# Designing an antibody Fv against a clostridial colicin immunity protein

The target was a colicin immunity protein from Clostridium, possibly a single domain of it. The site was a largely helical surface where exposed hydrophobic side chains lay among acidic ones.

Target sequence: MNNKLSREELIDLVNIIMNSGVDSKTGKEYTDSEVIRMVQIFESNITSPDGSDLIFYPDLCGLKIDASAEEIVDAGLNYKAGENN

Starting Fv: VH: EVQLQESGPSLVKPSQTLSLTCSVTGDSVSNSFWSWIRKFPGNKLEYMGYISYNGETEYHPSLKSRISITRDTSKNQYYLQLNSVTTEDTATYYCARGLDEYWGQGTSVTVSS VL: DIVLTQSPATLSVTPGDSVSLSCRASQSVGILFHWYQQKSHESPRLLIKYVELLLSGIPSRFSGSGSGTDFTLSINSVETEDFGMYFCQQGTGYKFTFGGGTKLEIK

This is the structural model for those sequences.
């Protein structure tokens, strides 16, 4: 929708989620509720039916277990229905 | 969007193999992971297992000796086989994509002599 | 394996009552904890994921809370369409398991 985050903002969110709620740039620690909110924001900004499974189960969604935040965000943003990659 | 539909027999005799099909539209079975879940008459849910995008499977420990989940990417379908069924396998069977956010309608299967 | 224990098994209420359903995990599941609703003759529906996140279209009278091993689903002012089964689920370690369920029924 019109309140969508940029690709770079989404990458920053996913990095925090992947780092157990710690922003590696600032050292800030987020509560579990704040991390859950970030997951909600991520899901609202992507089109992939995998949703947040891309973050917590990347290797079940066609990514590597060690997928980067960039790879996760790009998989979420670039989904094409019916396409097998 | 993503839609799933179960199909197969509604009645299976004890000791036979239960075979169900999940037909998928709106996505490819080569993406993500695809599950079978069942609900028993006593309203208990059991996660039976899944097949992932690369064909690897994971099964509930109590079912490992008699369950098989497979797929046919050309038909965009995946399948459940449950061998040596007993009356305790009577349940409604569901197919689902991912962490159970996209579910089929369910198909009722009775195992009876 | 992680065992999810739901209580009570059955909860009988009058529409308008507020209720809490409990789920306890045998070990910590972090935020990979979810609530499902299943009404008669319907597929299970995900209500809340990640402990407290309501899915789109779920009425605000539903809320989730908890941490560690103890989790609660709350329904503020139960409506007639809310009767049915409620299941917790966890996804830690790629082992997706359900609790035994709580039946919410009309008194």
């Amino acid at each position: 929708m019109n309140n969508k985050l940029s690709r770079e903002e989404l990458i920053d969110l996913v990095n925090i989620i992947m780092n157990s709620g710690v922003d590696s740039k600032t050292g800030k620690e987020y509560t579990d509720s704040e991390v859950i909110r970030m997951v909600q924001i991520f899901e609202s900004n992507i089109t992939s039916p995998d949703g947040s499974d891309l973050i917590f189960y990347p290797d079940l969604c066609g990514l590597k277990i060690d997928a980067s935040a960039e790879e996760i965000v790009d998989a979420g943003l670039n989904y094409k229905a019916g396409e097998n990659n | 969007e993503v839609q799933l539909q179960e199909s197969g027999p509604s009645l299976v005799k004890p000791s036979q193999t239960l075979s169900l099909t999940c037909s998928v539209t709106g996505d490819s079975v080569s993406n993500s992971f695809w599950s079978w879940i069942r609900k028993f008459p006593g309203n208990k849910l059991e996660y039976m297992g899944y097949i992932s995008y690369n064909g690897e499977t994971e099964y509930h420990p109590s079912l490992k000796s008699r369950i098989s989940i497979t797929r046919d990417t050309s038909k965009n379908q995946y399948y459940l086989q449950l061998n040596s069924v007993t009356t305790e396998d009577t349940a409604t069977y569901y197919c689902a994509r991912g962490l159970d956010e996209y579910w089929g309608q369910g198909t009722s299967v009775t195992v009876s002599s | 394996d992680i065992v999810l224990t739901q209580s009570p098994a059955t909860l009988s209420v009058t529409p308008g009552d507020s209720v809490s359903l409990s789920c306890r995990a045998s070990q910590s599941v972090g935020i990979l904890f979810h609530w499902y609703q299943q009404k008669s003759h319907e597929s299970p529906r995900l209500l809340i994921k990640y402990v407290e996140l309501l899915l789109s279209g779920i009425p605000s009278r539903f809320s989730g809370s908890g941490s560690g091993t103890d989790f609660t689903l709350s329904i503020n002012s139960v409506e007639t369409e809310d009767f049915g089964m409620y299941f917790c689920q966890q996804g830690t370690g790629y082992k997706f398991t359900f609790g035994g369920g709580t039946k919410l029924e009309i008194k």

All structures and binding outcomes here came from computation, and none was measured. Binder residues carry the prefix VH or VL, and unprefixed residues belong to the target. Numbering runs sequentially along each chain, following no antibody scheme.

## 1. VL E52D

VL E52, in CDR-L2, hydrogen-bonded to S33 and touched I36. For the VL E52D variant, predicted binding was about the same, so the starting design remained the current lead. The aspartate kept I36 and traded S33 for a salt bridge with R37, perhaps an even exchange.

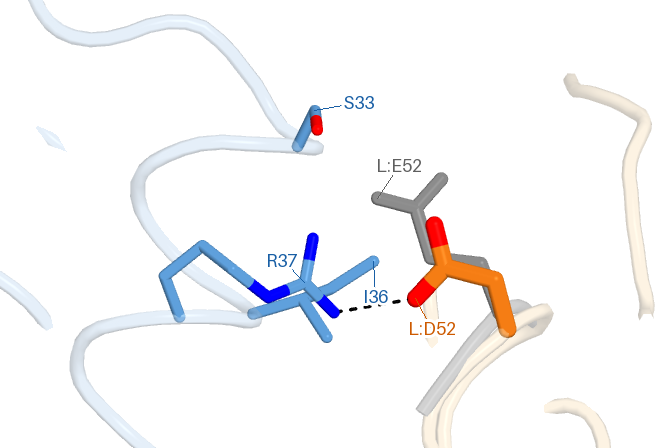
VL E52D beside S33, I36 and R37, with the old side chain gray, the new one orange and target residues blue. Dashes in these pictures mark polar contacts in a single prediction; a bond that most other predictions lack is treated as absent in the text.

## 2. VL Y94K

VL Y94, in CDR-L3, lay against Y57, D59 and L60 and hydrogen-bonded to D59. In the VL Y94K variant, predicted recognition was better, making it the current lead. Lysine kept those neighbors and formed a salt bridge with D59, probably adding charge attraction while its aliphatic stem preserved the packing.

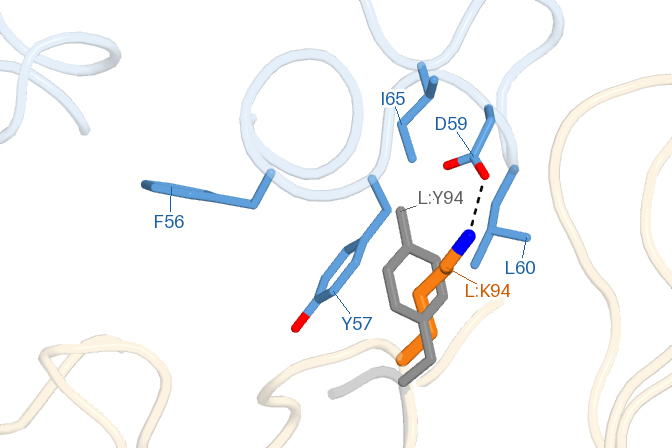
VL Y94K beside Y57, D59 and L60.

## 3. VH S32L

VH S32, in CDR-H1, hydrogen-bonded to D50. Once VH S32L was introduced, the modelled interaction was about as strong, and the edit was not kept. Leucine merely rested against D50, and VH R97 lost its salt bridge there. The contacts did not explain why this cost so little.

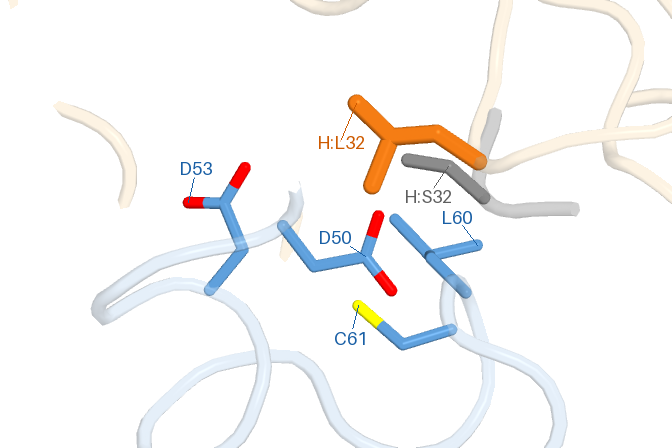
VH S32L beside D50 and D53.

## 4. VL G91S

VL G91, in CDR-L3, hydrogen-bonded to Y57 through its backbone. For the VL G91S variant, the interface was predicted to bind worse. Serine kept that bond and added its own to Y57, so lost contacts were no explanation; the loop may have needed glycine's small size or flexibility.

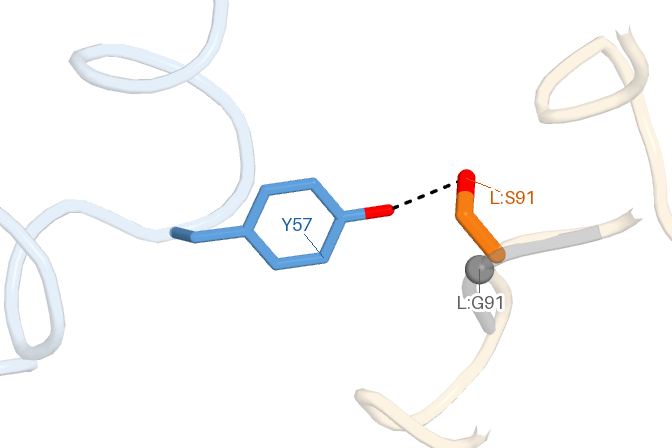
VL G91S beside Y57.

## 5. VH D27N + VL G91F

VH D27, in CDR-H1, hydrogen-bonded to Y79, as the VL G91 backbone did to Y57. In the double variant, computed recognition was poorer. Asparagine only grazed Y79, while phenylalanine kept the backbone bond and leaned on Y57. Either the lost Y79 bond or the replacement of glycine could have been responsible.

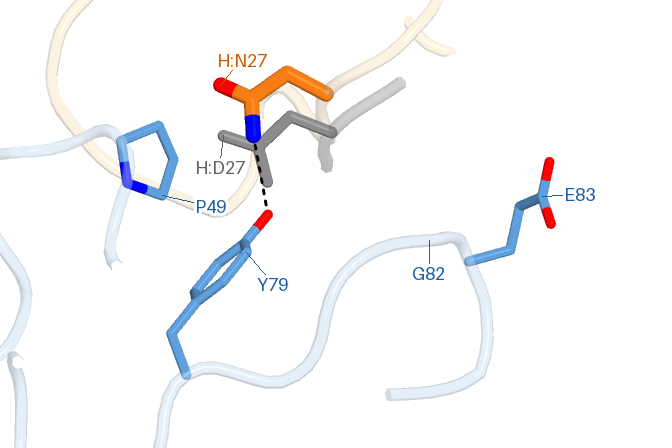
VH D27N beside P49 and Y79.

## 6. VL I31F + VL L53I

VL I31, in CDR-L1, touched D32 and I36, and VL L53, in CDR-L2, touched I36 and Q40. Once both edits were introduced, the predicted interaction weakened. Phenylalanine left D32 and lay against V35, I36 and F56, while VL I53 kept leucine's partners. The ring may have fitted less well, but neither edit was tested alone.

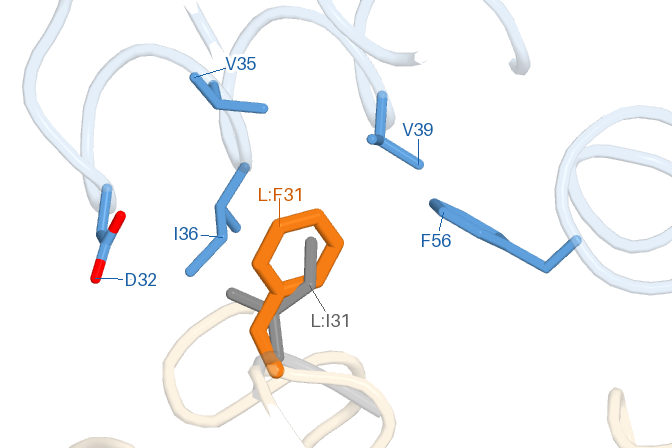
VL I31F beside D32, V35, I36 and F56.

## 7. VL Y50L

VL Y50, in CDR-L2, covered I36, V39, S52 and F56 and hydrogen-bonded to S52. For the VL Y50L variant, modelled binding hardly differed, and tyrosine stayed. Leucine lost S52 but held the hydrophobic partners, suggesting that nonpolar coverage mattered more than the hydroxyl.

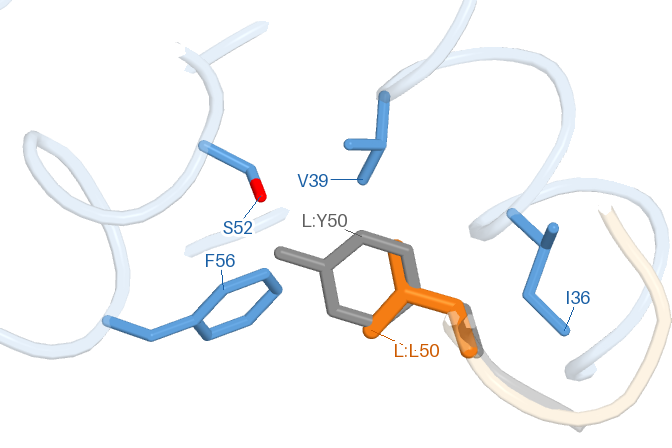
VL Y50L beside I36, V39, S52 and F56.

## 8. VH S52I

VH S52, in CDR-H2, made only glancing contact with L60. In the VH S52I variant, predicted recognition was intact but no better, so the current lead stood. Isoleucine just brushed D59 and L60, apparently burying too little surface to matter.

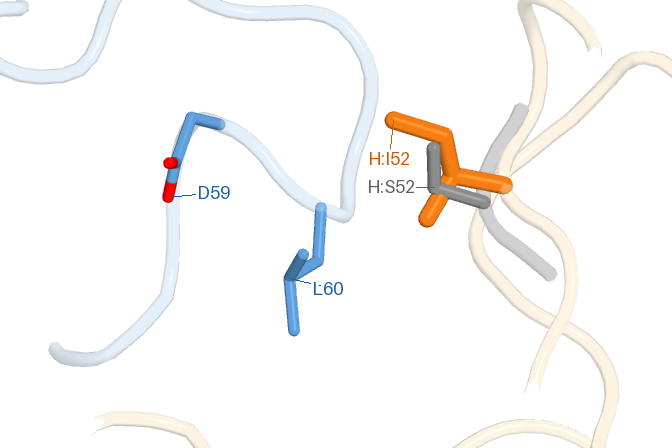
VH S52I beside D59 and L60.

## 9. VL L32N + VL L53I

VL L32, in CDR-L1, rested against F56, and VL L53 against I36 and Q40. With both edits introduced, the computed interaction weakened sharply. Asparagine gave up F56 for a hydrogen bond to Y57, while VL I53 again kept its neighbors. Losing nonpolar contact with F56 was a plausible cause, though it was not isolated.

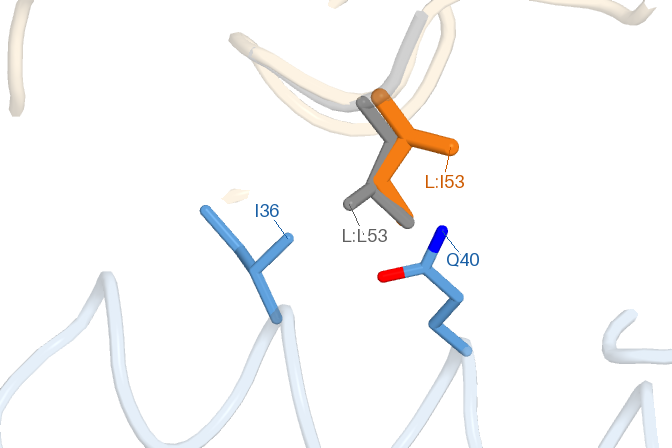
VL L53I beside I36 and Q40.

## 10. VL K94I

VL K94 lay along Y57 and L60 and paired with D59. For the VL K94I variant, the interface was expected to bind worse. Isoleucine made no lasting target contact, which suggested that this position rewarded reach and a polar tip for D59 over hydrophobicity alone.

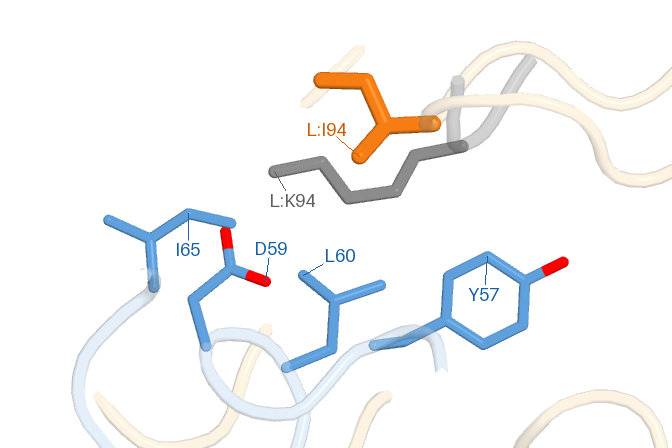
VL K94I beside Y57, D59 and L60.

## 11. VL G91Y + VL F96N

In CDR-L3, the VL G91 backbone bonded to Y57, and VL F96 touched Y57 and L60. In the double variant, predicted recognition was far poorer. Tyrosine kept the backbone bond and met Y57, but asparagine had no stable contact. Replacing glycine and removing the neighboring ring may both have contributed.

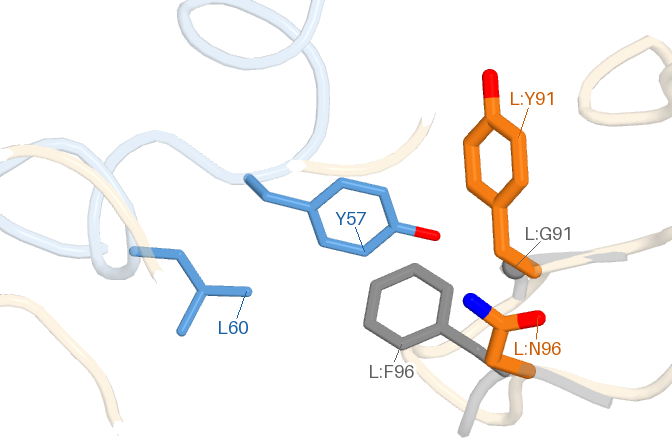
VL G91Y + VL F96N beside Y57 and L60.

## 12. VL I31Q

VL I31 sat against D32 and I36 on a target helix. Once VL I31Q was introduced, the modelled interaction weakened greatly. Glutamine only skimmed F56, and VL Y50 lost its contacts with I36 and V39 and bonded to D53 instead of S52. Isoleucine therefore seemed to help seat the neighboring loop on the hydrophobic patch.

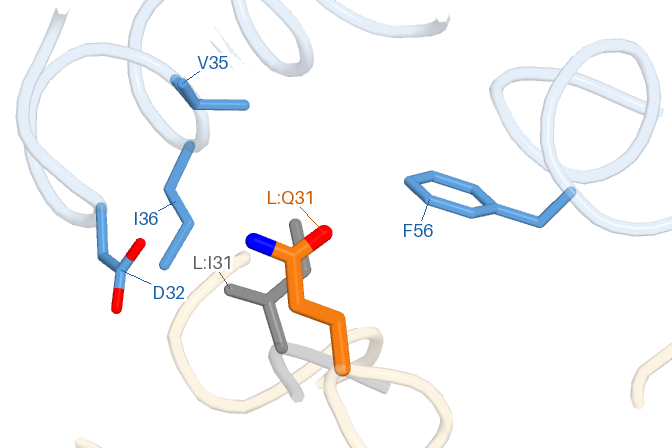
VL I31Q beside D32, I36 and F56.

## 13. VH D100S + VL F96L

VH D100, in CDR-H3, sat near the like-charged D53, while VL F96 touched Y57 and L60. For this variant, predicted binding was much the same, and neither edit was kept. Serine removed the charge clash, and leucine scarcely reached Y57. A gain and a loss may have cancelled, or both may have been small.

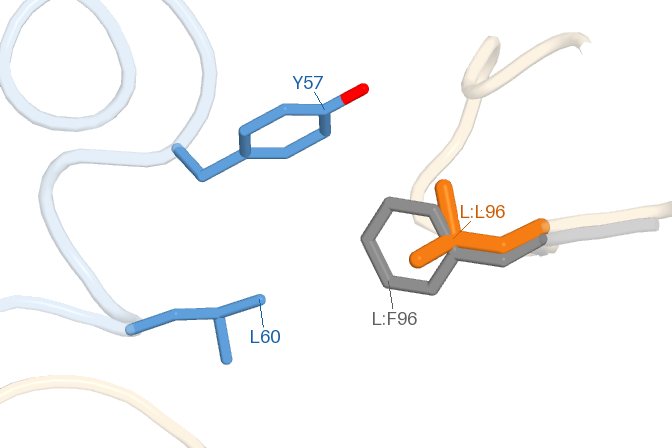
VL F96L beside Y57 and L60.

## 14. VH S28D + VH S32T

In CDR-H1, VH S28 grazed G82 and VH S32 bonded to D50. In the double variant, computed recognition was essentially unchanged, and both serines stayed. Aspartate found no steady partner. Threonine's hydroxyl preserved the D50 bond, which may have sufficed, although VH R97 lost its salt bridge.

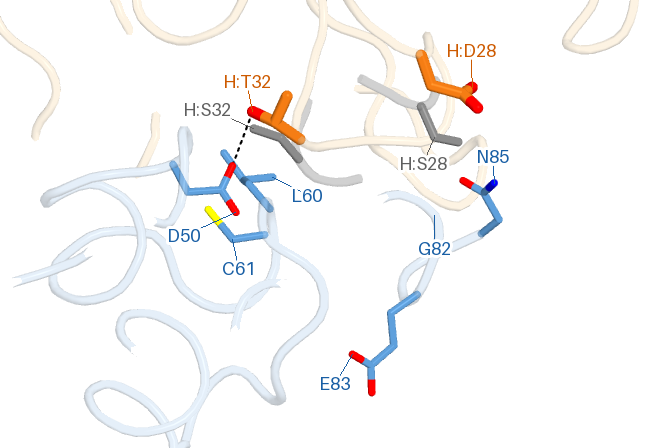
VH S28D + VH S32T beside D50 and G82.

## 15. VL E52S

VL E52 bonded to S33 and lay against I36. Once VL E52S was introduced, the predicted interaction weakened. Serine lost S33 and hardly reached I36. Unlike the earlier aspartate, it gained no salt bridge with R37, which probably left the loss uncompensated.

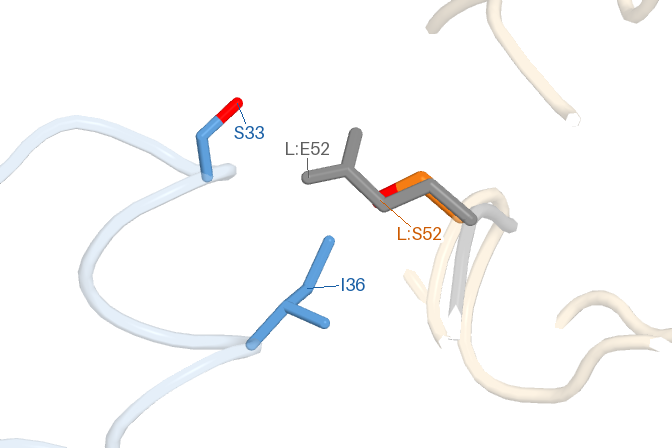
VL E52S beside S33 and I36.

## 16. VH Y53A + VH L99S

VH Y53, in CDR-H2, touched L60 and G62, while VH L99, in CDR-H3, had no consistent contact. For this variant, the interface was predicted to bind better, and both edits joined VL Y94K in the current lead.

Alanine touched C61 and formed a backbone-to-backbone hydrogen bond with L60. Serine bonded to D53 through both backbone and side chain, and VH N31, VH F33 and VH S52 gained contacts too. Removing the ring may have let CDR-H2 approach more closely while serine gave D53 a polar partner, but their contributions were not separated.

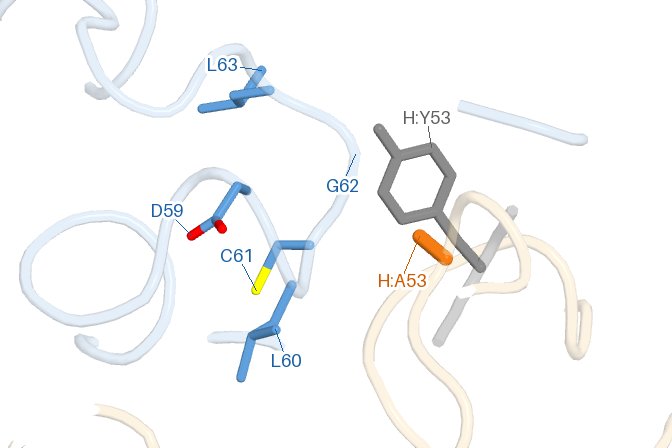
VH Y53A beside L60, C61 and G62.

## 17. VH F33I + VH A53G

VH F33, in CDR-H1, spanned D53, Y57 and L60, and VH A53 engaged L60 and C61. In the double variant, modelled recognition was poorer. Isoleucine retained only L60, and glycine lost both the backbone bond and C61. Reduced coverage, a looser loop or both could have explained it.

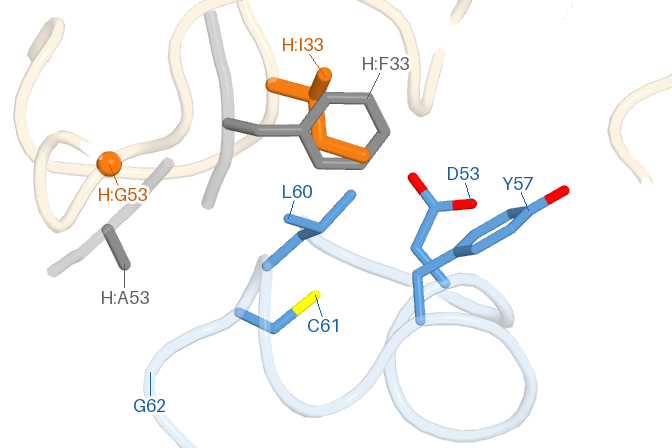
VH F33I + VH A53G beside D53, Y57, L60 and C61.

## 18. VH S32N

VH S32 still hydrogen-bonded to D50. Once VH S32N was introduced, the predicted interaction persisted at about the same strength, and serine stayed. Asparagine bonded to both D50 and D53, while VH N31 lost its bond to the N85 backbone. Together with leucine and threonine, this pointed to a tolerant position.

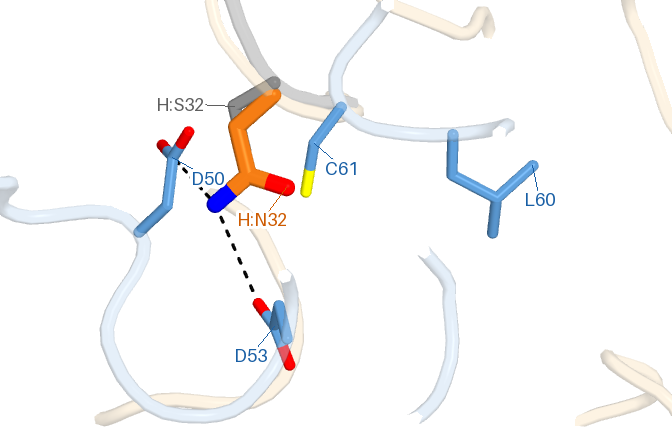
VH S32N beside D50 and D53.

## The resulting design

The best design was variant 16, carrying VL Y94K + VH Y53A + VH L99S. It was predicted to bind far better than the starting Fv, and its interface was modelled with confidence.

Final Fv: VH: EVQLQESGPSLVKPSQTLSLTCSVTGDSVSNSFWSWIRKFPGNKLEYMGYISANGETEYHPSLKSRISITRDTSKNQYYLQLNSVTTEDTATYYCARGSDEYWGQGTSVTVSS VL: DIVLTQSPATLSVTPGDSVSLSCRASQSVGILFHWYQQKSHESPRLLIKYVELLLSGIPSRFSGSGSGTDFTLSINSVETEDFGMYFCQQGTGKKFTFGGGTKLEIK

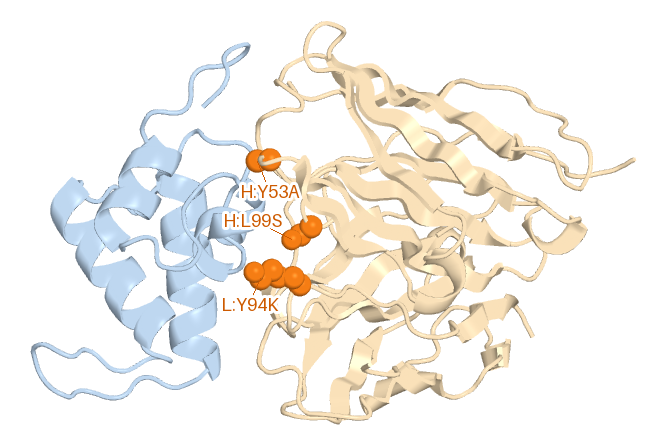
The final complex, with the target pale blue, the binder pale orange and side chains that differ from the start as orange spheres.

## What the target wanted from a binder

Over I36, V39 and F56, the predictions favored nonpolar side chains: isoleucine at VL 31, tyrosine or leucine at VL 50, and probably leucine at VL 32. Nearby, VL 52 did best with an acidic residue able to reach S33 or R37.

Around Y57, D59 and L60, they favored a long, positively charged side chain at VL 94 and glycine at VL 91. On the evidence of paired edits, they also favored alanine at VH 53 against the L60 backbone, serine at VH 99 facing D53, an aromatic ring at VH 33 and a hydrophobic residue at VL 96. The edits tried at VH 28, VH 32 and VH 52 made little difference.

The changes to avoid, by these predictions, were polar residues at VL 31 and probably VL 32, side chains at VL 91, serine at VL 52 and a short, purely hydrophobic residue at VL 94. An added hydrogen bond did not by itself ensure better predicted binding.